Client: This site on a DUF192 domain-containing protein from Chromatiales mixes tryptophans and a methionine with several arginines. How does a minibinder cover those greasy side chains while accommodating so much positive charge?

The target is: MSRRPAHAGFAHGMAAFGLAALLVFGGPAAAQNTAPSGLPETALEIGGRTLTVEIAADDASRRQGLMFRDELAEDRGMLFVWDRADRRAMWMRNTLIPLDVAFIDGDGEITNVETMAPETTRMHWSAAPIEYALEVNAEWFARHGIEAGDRIPGLDAAREEAARGR

The starting binder is: DDDDDSDYLDVEVERVGEETVIKEKDGEVKFKVKLVSEKDGYLTYRMPKSLFDSGIGPQDLFRRN

In silico complex, binder last:
Amino acid sequence: MSRRPAHAGFAHGMAAFGLAALLVFGGPAAAQNTAPSGLPETALEIGGRTLTVEIAADDASRRQGLMFRDELAEDRGMLFVWDRADRRAMWMRNTLIPLDVAFIDGDGEITNVETMAPETTRMHWSAAPIEYALEVNAEWFARHGIEAGDRIPGLDAAREEAARGR
Amino acid sequence: DDDDDSDYLDVEVERVGEETVIKEKDGEVKFKVKLVSEKDGYLTYRMPKSLFDSGIGPQDLFRRN
Repeated sequence: MSRRPAHAGFAHGMAAFGLAALLVFGGPAAAQNTAPSGLPETALEIGGRTLTVEIAADDASRRQGLMFRDELAEDRGMLFVWDRADRRAMWMRNTLIPLDVAFIDGDGEITNVETMAPETTRMHWSAAPIEYALEVNAEWFARHGIEAGDRIPGLDAAREEAARGR
Repeated sequence: DDDDDSDYLDVEVERVGEETVIKEKDGEVKFKVKLVSEKDGYLTYRMPKSLFDSGIGPQDLFRRN
């Protein structure tokens, strides 16, 4: 179990320390303020801004999400990737910071944005079948004028990056 | 009847025109689910925390078809 996340904002050089080797899930022992993700990262250009995202493209990383993080830099987020479109839900169990999520279909169009309060178990559903979800700090989309109907470029490349990082 | 035991989670599910369906695990285990609130377009179900220890997430319990 790796405890000390190297915040890979410097992550470009970090070899994956897969926690299959990666994370041991546990209670306060699982209070991991900045997990060494081992996840692939890429940059997304959204509304004229660069957002660096960790890419959660398998069941384990998607379930972990941003759990137990006590901060998320304003220029960082997490991109969830599925291999087929479906209606999907997110919640904030074990998630300590407030987040917003954009649900995004296979064409890169945002179907809806949801505000999610920390440590809540309200299910937040996508409004349509989606292949991506993007989590950012609460109100980030609103601050940058991003809303349902907007299109996020670069998601195909992000999916390819996640595949190469396996 | 309200159980304040930390062994349970309250899960809020939006009540919409499409049916929200509780999925069963492949027929073996019945969930103990108690509806504890219906307010403001949300249903709140009380569920054991242990249900989520096996890697089940929220999308595995409910579907919107």

Consultant: It lays Val11, Phe52, Pro58 and Phe62 over the target's Trp91 and Met123 patch, while its first strand pairs with the target backbone. All structures and binding effects here are predictions, and experiments might disagree. Each variant builds on the incumbent, the best design so far.

Client: What about E18D, R63V and N65Q?

Consultant: Binder Arg63 grazes target Trp125, while Glu18 and Asn65 have no lasting contact. Predicted affinity decreases. The variant cannot be placed reliably, and the old contacts do not explain why.

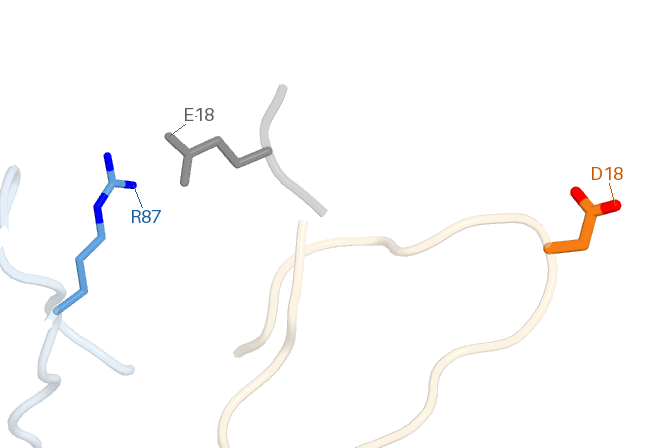
E18D near target Arg87, with old side chains gray, new ones orange and target residues blue. Throughout, dashed lines are the polar contacts of just the one model drawn; the discussion ignores those that don't recur across predictions.

Client: And K49Q, F52I and P58L?

Consultant: Lys49 skims target Arg93, Phe52 rests against Trp91 and Arg93, and Pro58 covers Trp91 and Met123. This variant is expected to be a weaker binder. Its pose is uncertain, but branched side chains may substitute poorly for the two rings.

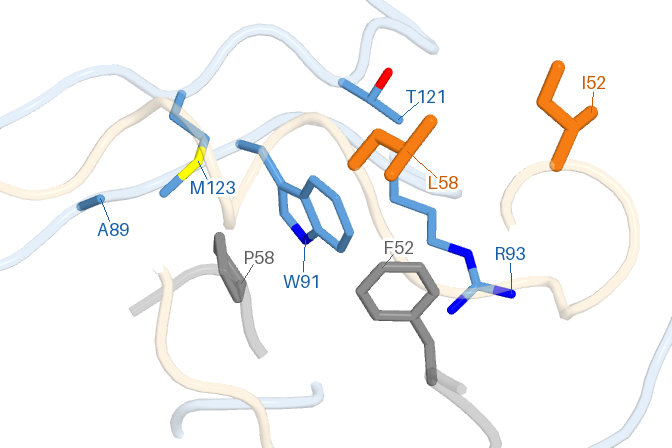
F52I and P58L with target Trp91, Arg93 and Met123.

Client: How about L9F, V11G and G55V?

Consultant: Leu9 meets target Arg93, Val11 meets Trp91 and Met123, and Gly55 brushes target Arg63. The mutations are expected to reduce affinity. No clear pose emerges; glycine at 11 may both remove packing and loosen the strand.

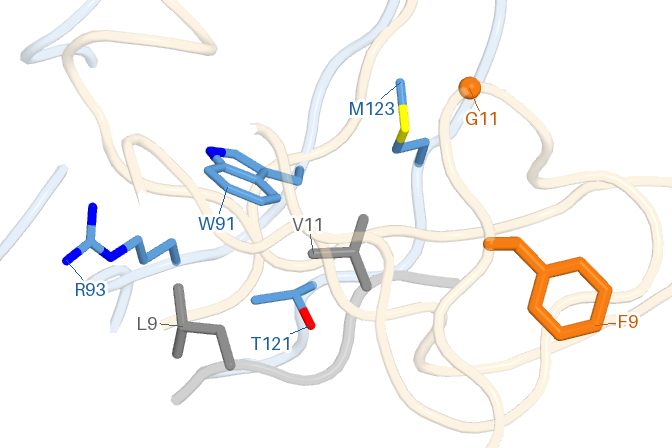
L9F and V11G with target Trp91, Arg93 and Met123.

Client: What do D10T, K49Q and G55Y do?

Consultant: Asp10 makes a backbone hydrogen bond to target Thr121, while Lys49 and Gly55 lightly touch target Arg93 and Arg63, respectively. The variant is predicted to bind more weakly. Its placement is unresolved, though tyrosine may fit badly in a loop shaped around glycine.

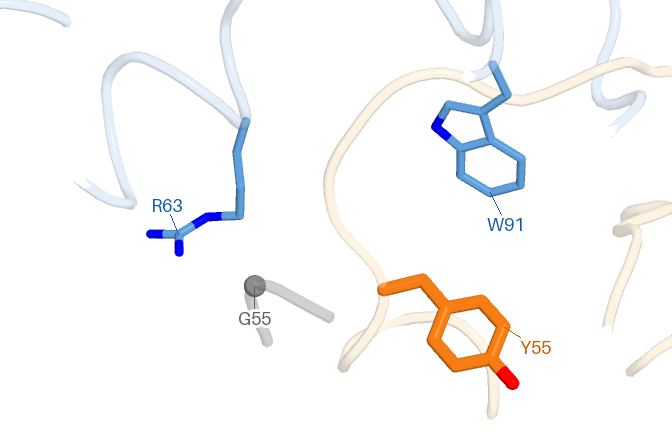
G55Y with target Arg63 and Trp91.

Client: And M47I with G57H?

Consultant: Neither Met47, in the third strand, nor the loop's Gly57 touches the target steadily. Predicted affinity increases, making this the incumbent. His57 now lies against target Ala89, and binder Gln59 gains a hydrogen bond to that alanine's backbone and contact with Trp125, although Val11 leaves Trp91. A better seated loop may be responsible, but Ile47, still without a partner, could contribute indirectly.

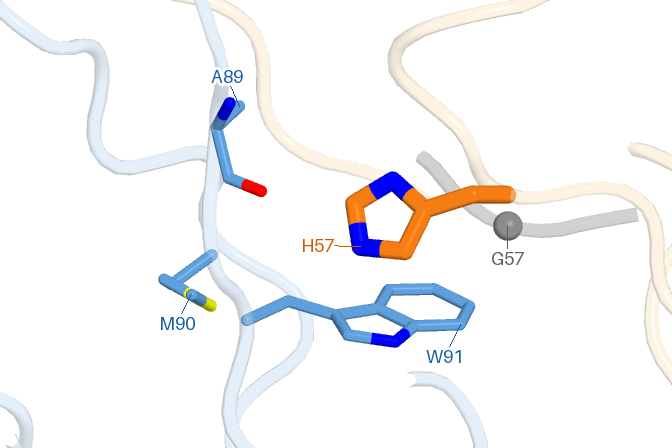
G57H with target Ala89, Met90 and Trp91.

Client: What about V11M, F52N and F62R?

Consultant: Val11 and Phe62 press on target Met123, and Phe52 on Trp91. Predicted affinity decreases sharply, with no dependable pose. Trading two aromatic rings for polar groups probably uncovers the hydrophobic patch.

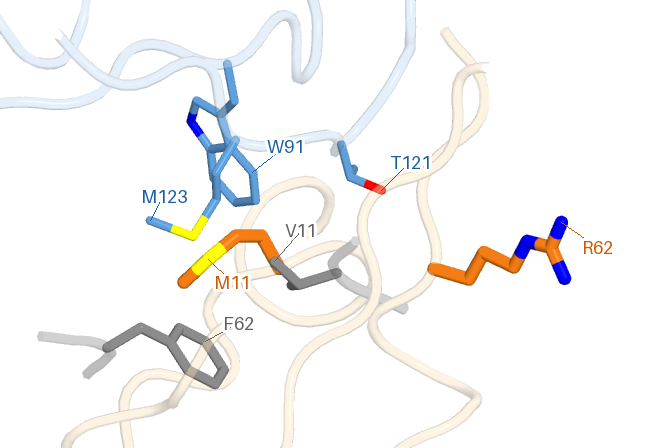
V11M and F62R with target Trp91 and Met123.

Client: How do H57N, P58V and Q59Y fare?

Consultant: His57 contacts target Ala89, Pro58 covers Trp91 and Met123, and Gln59 reaches Arg88, Ala89 and Trp125. The set is predicted to destabilize the complex greatly. The new arrangement is unclear, but losing proline's constraint may disorder this contact loop.

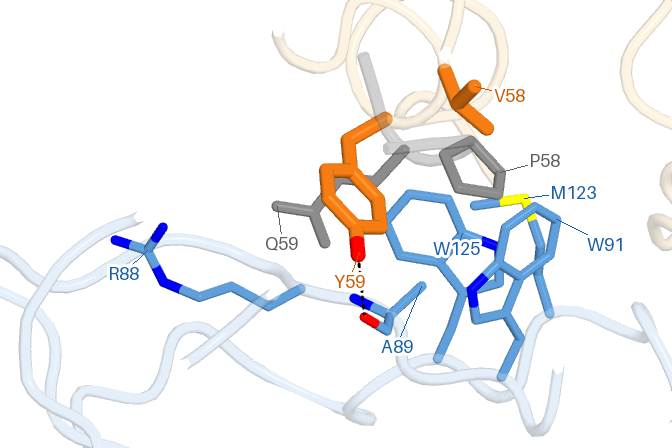
Q59Y and P58V with target Ala89, Trp91, Met123 and Trp125.

Client: And D10Y, K49W and F52W?

Consultant: Asp10 bonds to target Thr121, Lys49 skims Arg93, and Phe52 meets Trp91. This is expected to be a much weaker binder. It has no trustworthy pose; three enlarged side chains may crowd the site.

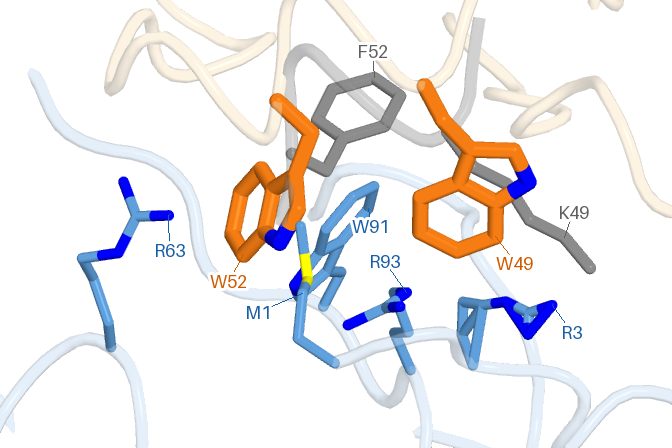
F52W and K49W with target Arg63, Trp91 and Arg93.

Client: What of E12Y, Y42T and F62L?

Consultant: Glu12 pairs its backbone with target Thr121 and Met123 and forms a salt bridge with Arg122. Tyr42 also leans on Arg122, and Phe62 on Met123. Predicted affinity decreases steeply. The pose is unsettled, plausibly because both partners of Arg122 are replaced.

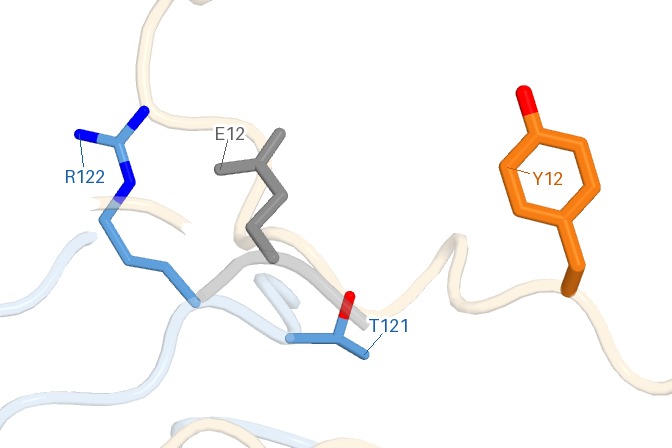
E12Y with target Thr121 and Arg122.

Client: How about L9I, E19D and Q59S?

Consultant: Leu9 touches target Trp91 and Arg93, Gln59 engages Arg88, Ala89 and Trp125, and Glu19 has no steady partner. The mutations are expected to enhance affinity and are carried forward. Ile9 keeps its partners and adds Thr121, and binder Val13 reaches Met123. Ser59 makes only glancing contacts, His57 leaves Ala89, and Lys49 approaches the like-charged Arg93. Isoleucine suits strands, so better strand packing may outweigh those costs, though no mutation is isolated.

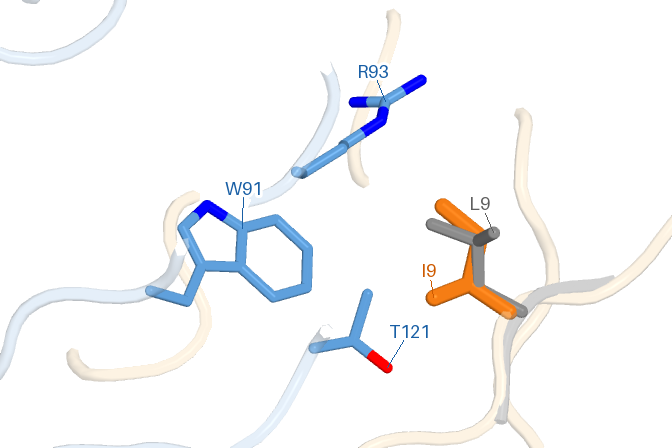
L9I with target Trp91, Arg93 and Thr121.

Client: And D5E, E24T and V33I?

Consultant: All three are loop positions without lasting target contact. The variant is predicted to bind more weakly. The new residues also stay clear, while binder Ser59 settles against target Trp125, so the contacts leave this unexplained.

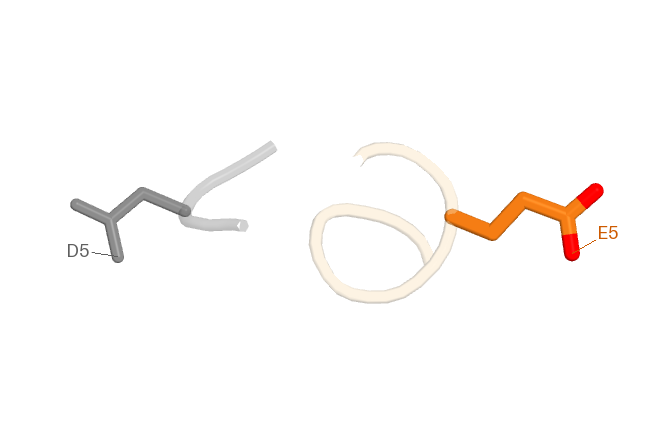
D5E, with no target residue nearby.

Client: What about D7N, V21P and E24T?

Consultant: These loop residues also lack steady partners. The set is predicted to stabilize the complex, and the variant becomes the incumbent. No new contact accounts for that; proline might stiffen its loop. E24T appears in the previous variant too, so its own effect is unknown.

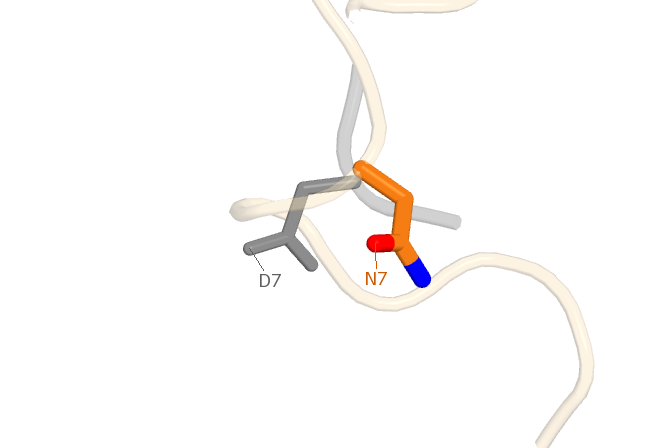
D7N, with no target residue nearby.

Client: What follows from Y42E, G55Y and S59R?

Consultant: Tyr42 lies against target Arg122, Gly55 brushes target Arg63, and Ser59 now rests on Trp125. The mutations are expected to reduce affinity greatly. No reliable pose results; lost aromatic packing, a crowded loop or added positive charge near target arginines could each matter.

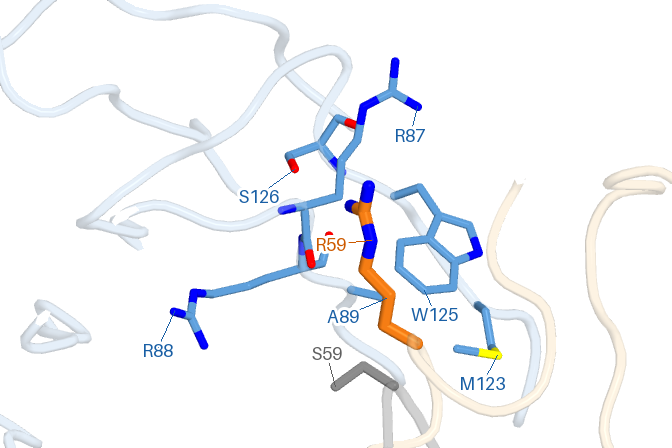
S59R with target Arg87, Arg88 and Trp125.

Client: And E12N, Y42F and D53N?

Consultant: Glu12 and Tyr42 hold target Arg122, and the incumbent's Asp53 forms a salt bridge with Arg93. The variant is predicted to bind far more weakly. Its geometry is uncertain, but neutralizing both acids probably costs both bridges, and position 42 also loses its hydroxyl.

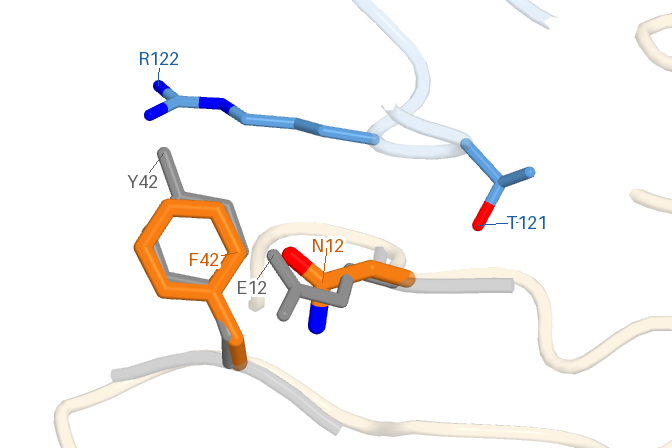
E12N and Y42F with target Thr121 and Arg122.

Client: How about S54D, P58F and R63W?

Consultant: Ser54 has no steady partner, Pro58 covers target Trp91 and Met123, and binder Arg63 grazes Trp125. Predicted affinity decreases sharply. Phe58 keeps proline's partners and adds Ala89, and Val11 regains Trp91, but Asp54 and Trp63 make no lasting contact and the Asp53 bridge to Arg93 disappears. Extra hydrophobic contact apparently cannot make up for losing that bridge or the loop's rigidity.

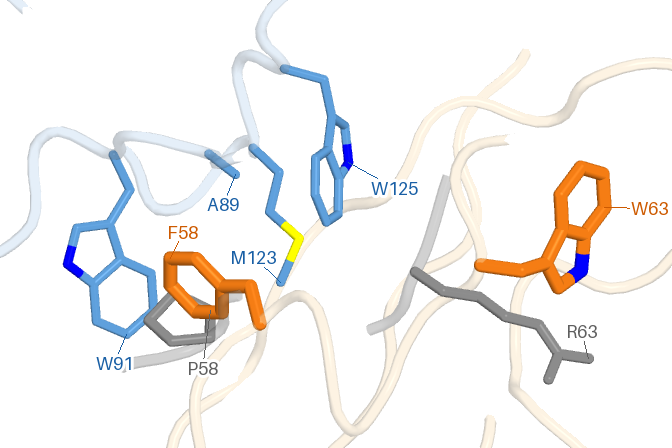
P58F and R63W with target Ala89, Trp91, Met123 and Trp125.

Client: What about T24E, G55P and R63H?

Consultant: Thr24 lies off the interface, Gly55 brushes target Arg63, and binder Arg63 grazes target Trp125. The set is predicted to destabilize the complex. Those light contacts persist, but Val13 leaves Met123, and both Lys49 and Asp53 part from Arg93. Proline may shift the adjoining helix, which carries those two residues.

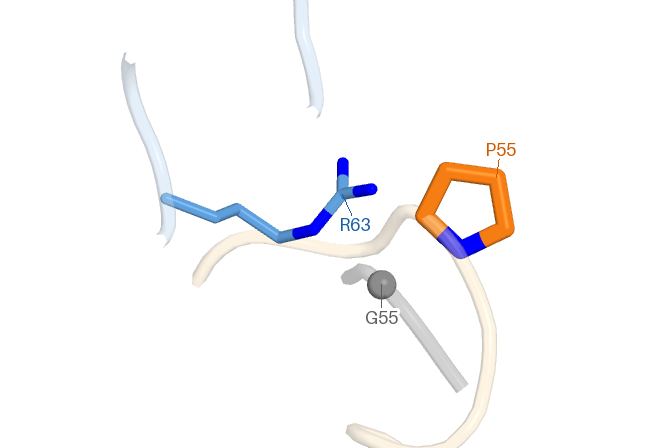
G55P with target Arg63.

Client: And E12Q, D53E and P58Y?

Consultant: Glu12 and Asp53 bridge to target Arg122 and Arg93, respectively, and Pro58 covers the hydrophobic patch. This is expected to be a far weaker binder. It cannot be placed with confidence; the missing charge, the longer acid and the bulky ring are all possible causes.

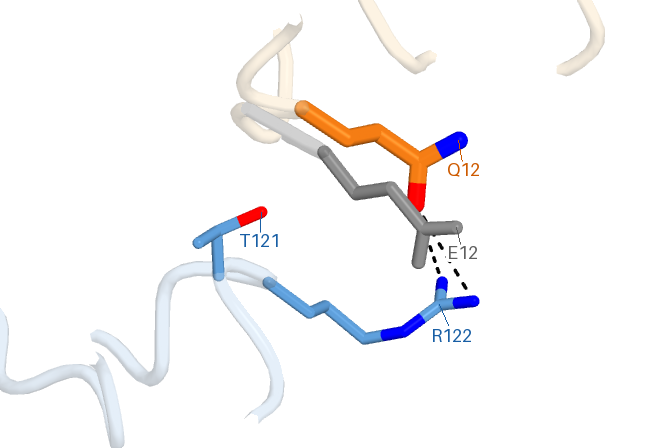
E12Q with target Thr121 and Arg122.

Client: What do G27P, F31A and V33I do?

Consultant: Gly27 and Phe31 in the first helix, and Val33 just beyond, make no steady target contact. The variant is predicted to bind more tightly and becomes the incumbent. The replacements gain no contacts, so any benefit may come through the binder's own fold.

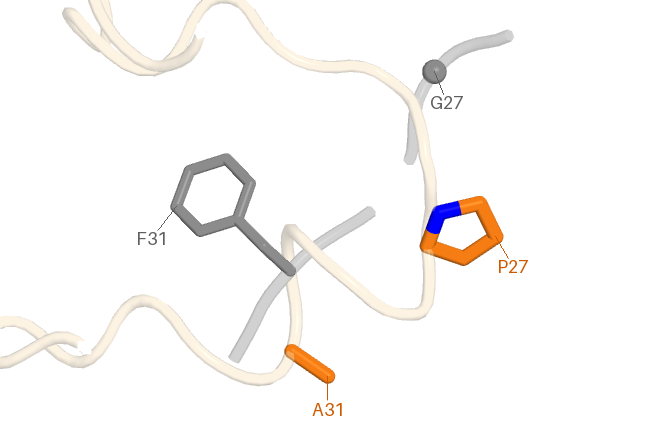
G27P and F31A, with no target residue nearby.

Client: Which design is best overall?

Consultant: That one, which is expected to be a far stronger binder than the start and has a confidently modelled interface. It carries D7N, L9I, E19D, V21P, E24T, G27P, F31A, V33I, M47I, G57H and Q59S.

Its sequence is: DDDDDSNYIDVEVERVGEDTPIKTKDPEVKAKIKLVSEKDGYLTYRIPKSLFDSGIHPSDLFRRN

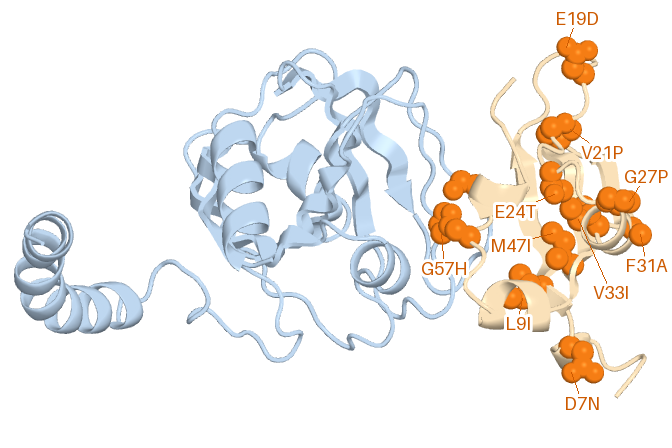
The final complex, with the target pale blue, the binder pale orange and side chains that differ from the start as orange spheres.

Client: So what does this target want from a binder?

Consultant: The predictions favor a strand that hydrogen bonds to target Thr121 and Met123 through the backbone of Asp10 and Glu12. They favor moderately sized hydrophobic cover, with Ile9, Phe52 and Pro58 on target Trp91, and Val11, Val13, Pro58 and Phe62 on Met123. Around that patch, they favor acids facing arginines: Glu12, helped by Tyr42's ring and hydrogen bond, at target Arg122, and Asp53 at Arg93. Glycine remains preferred at 55, where its backbone bonds to target Arg63.

Because the mutations come in groups, single-position lessons are inferences, and some gains arise away from the interface. Still, the predictions argue against neutralizing those acids, making the hydrophobic cover polar or bulkier, and replacing Gly55 or Pro58.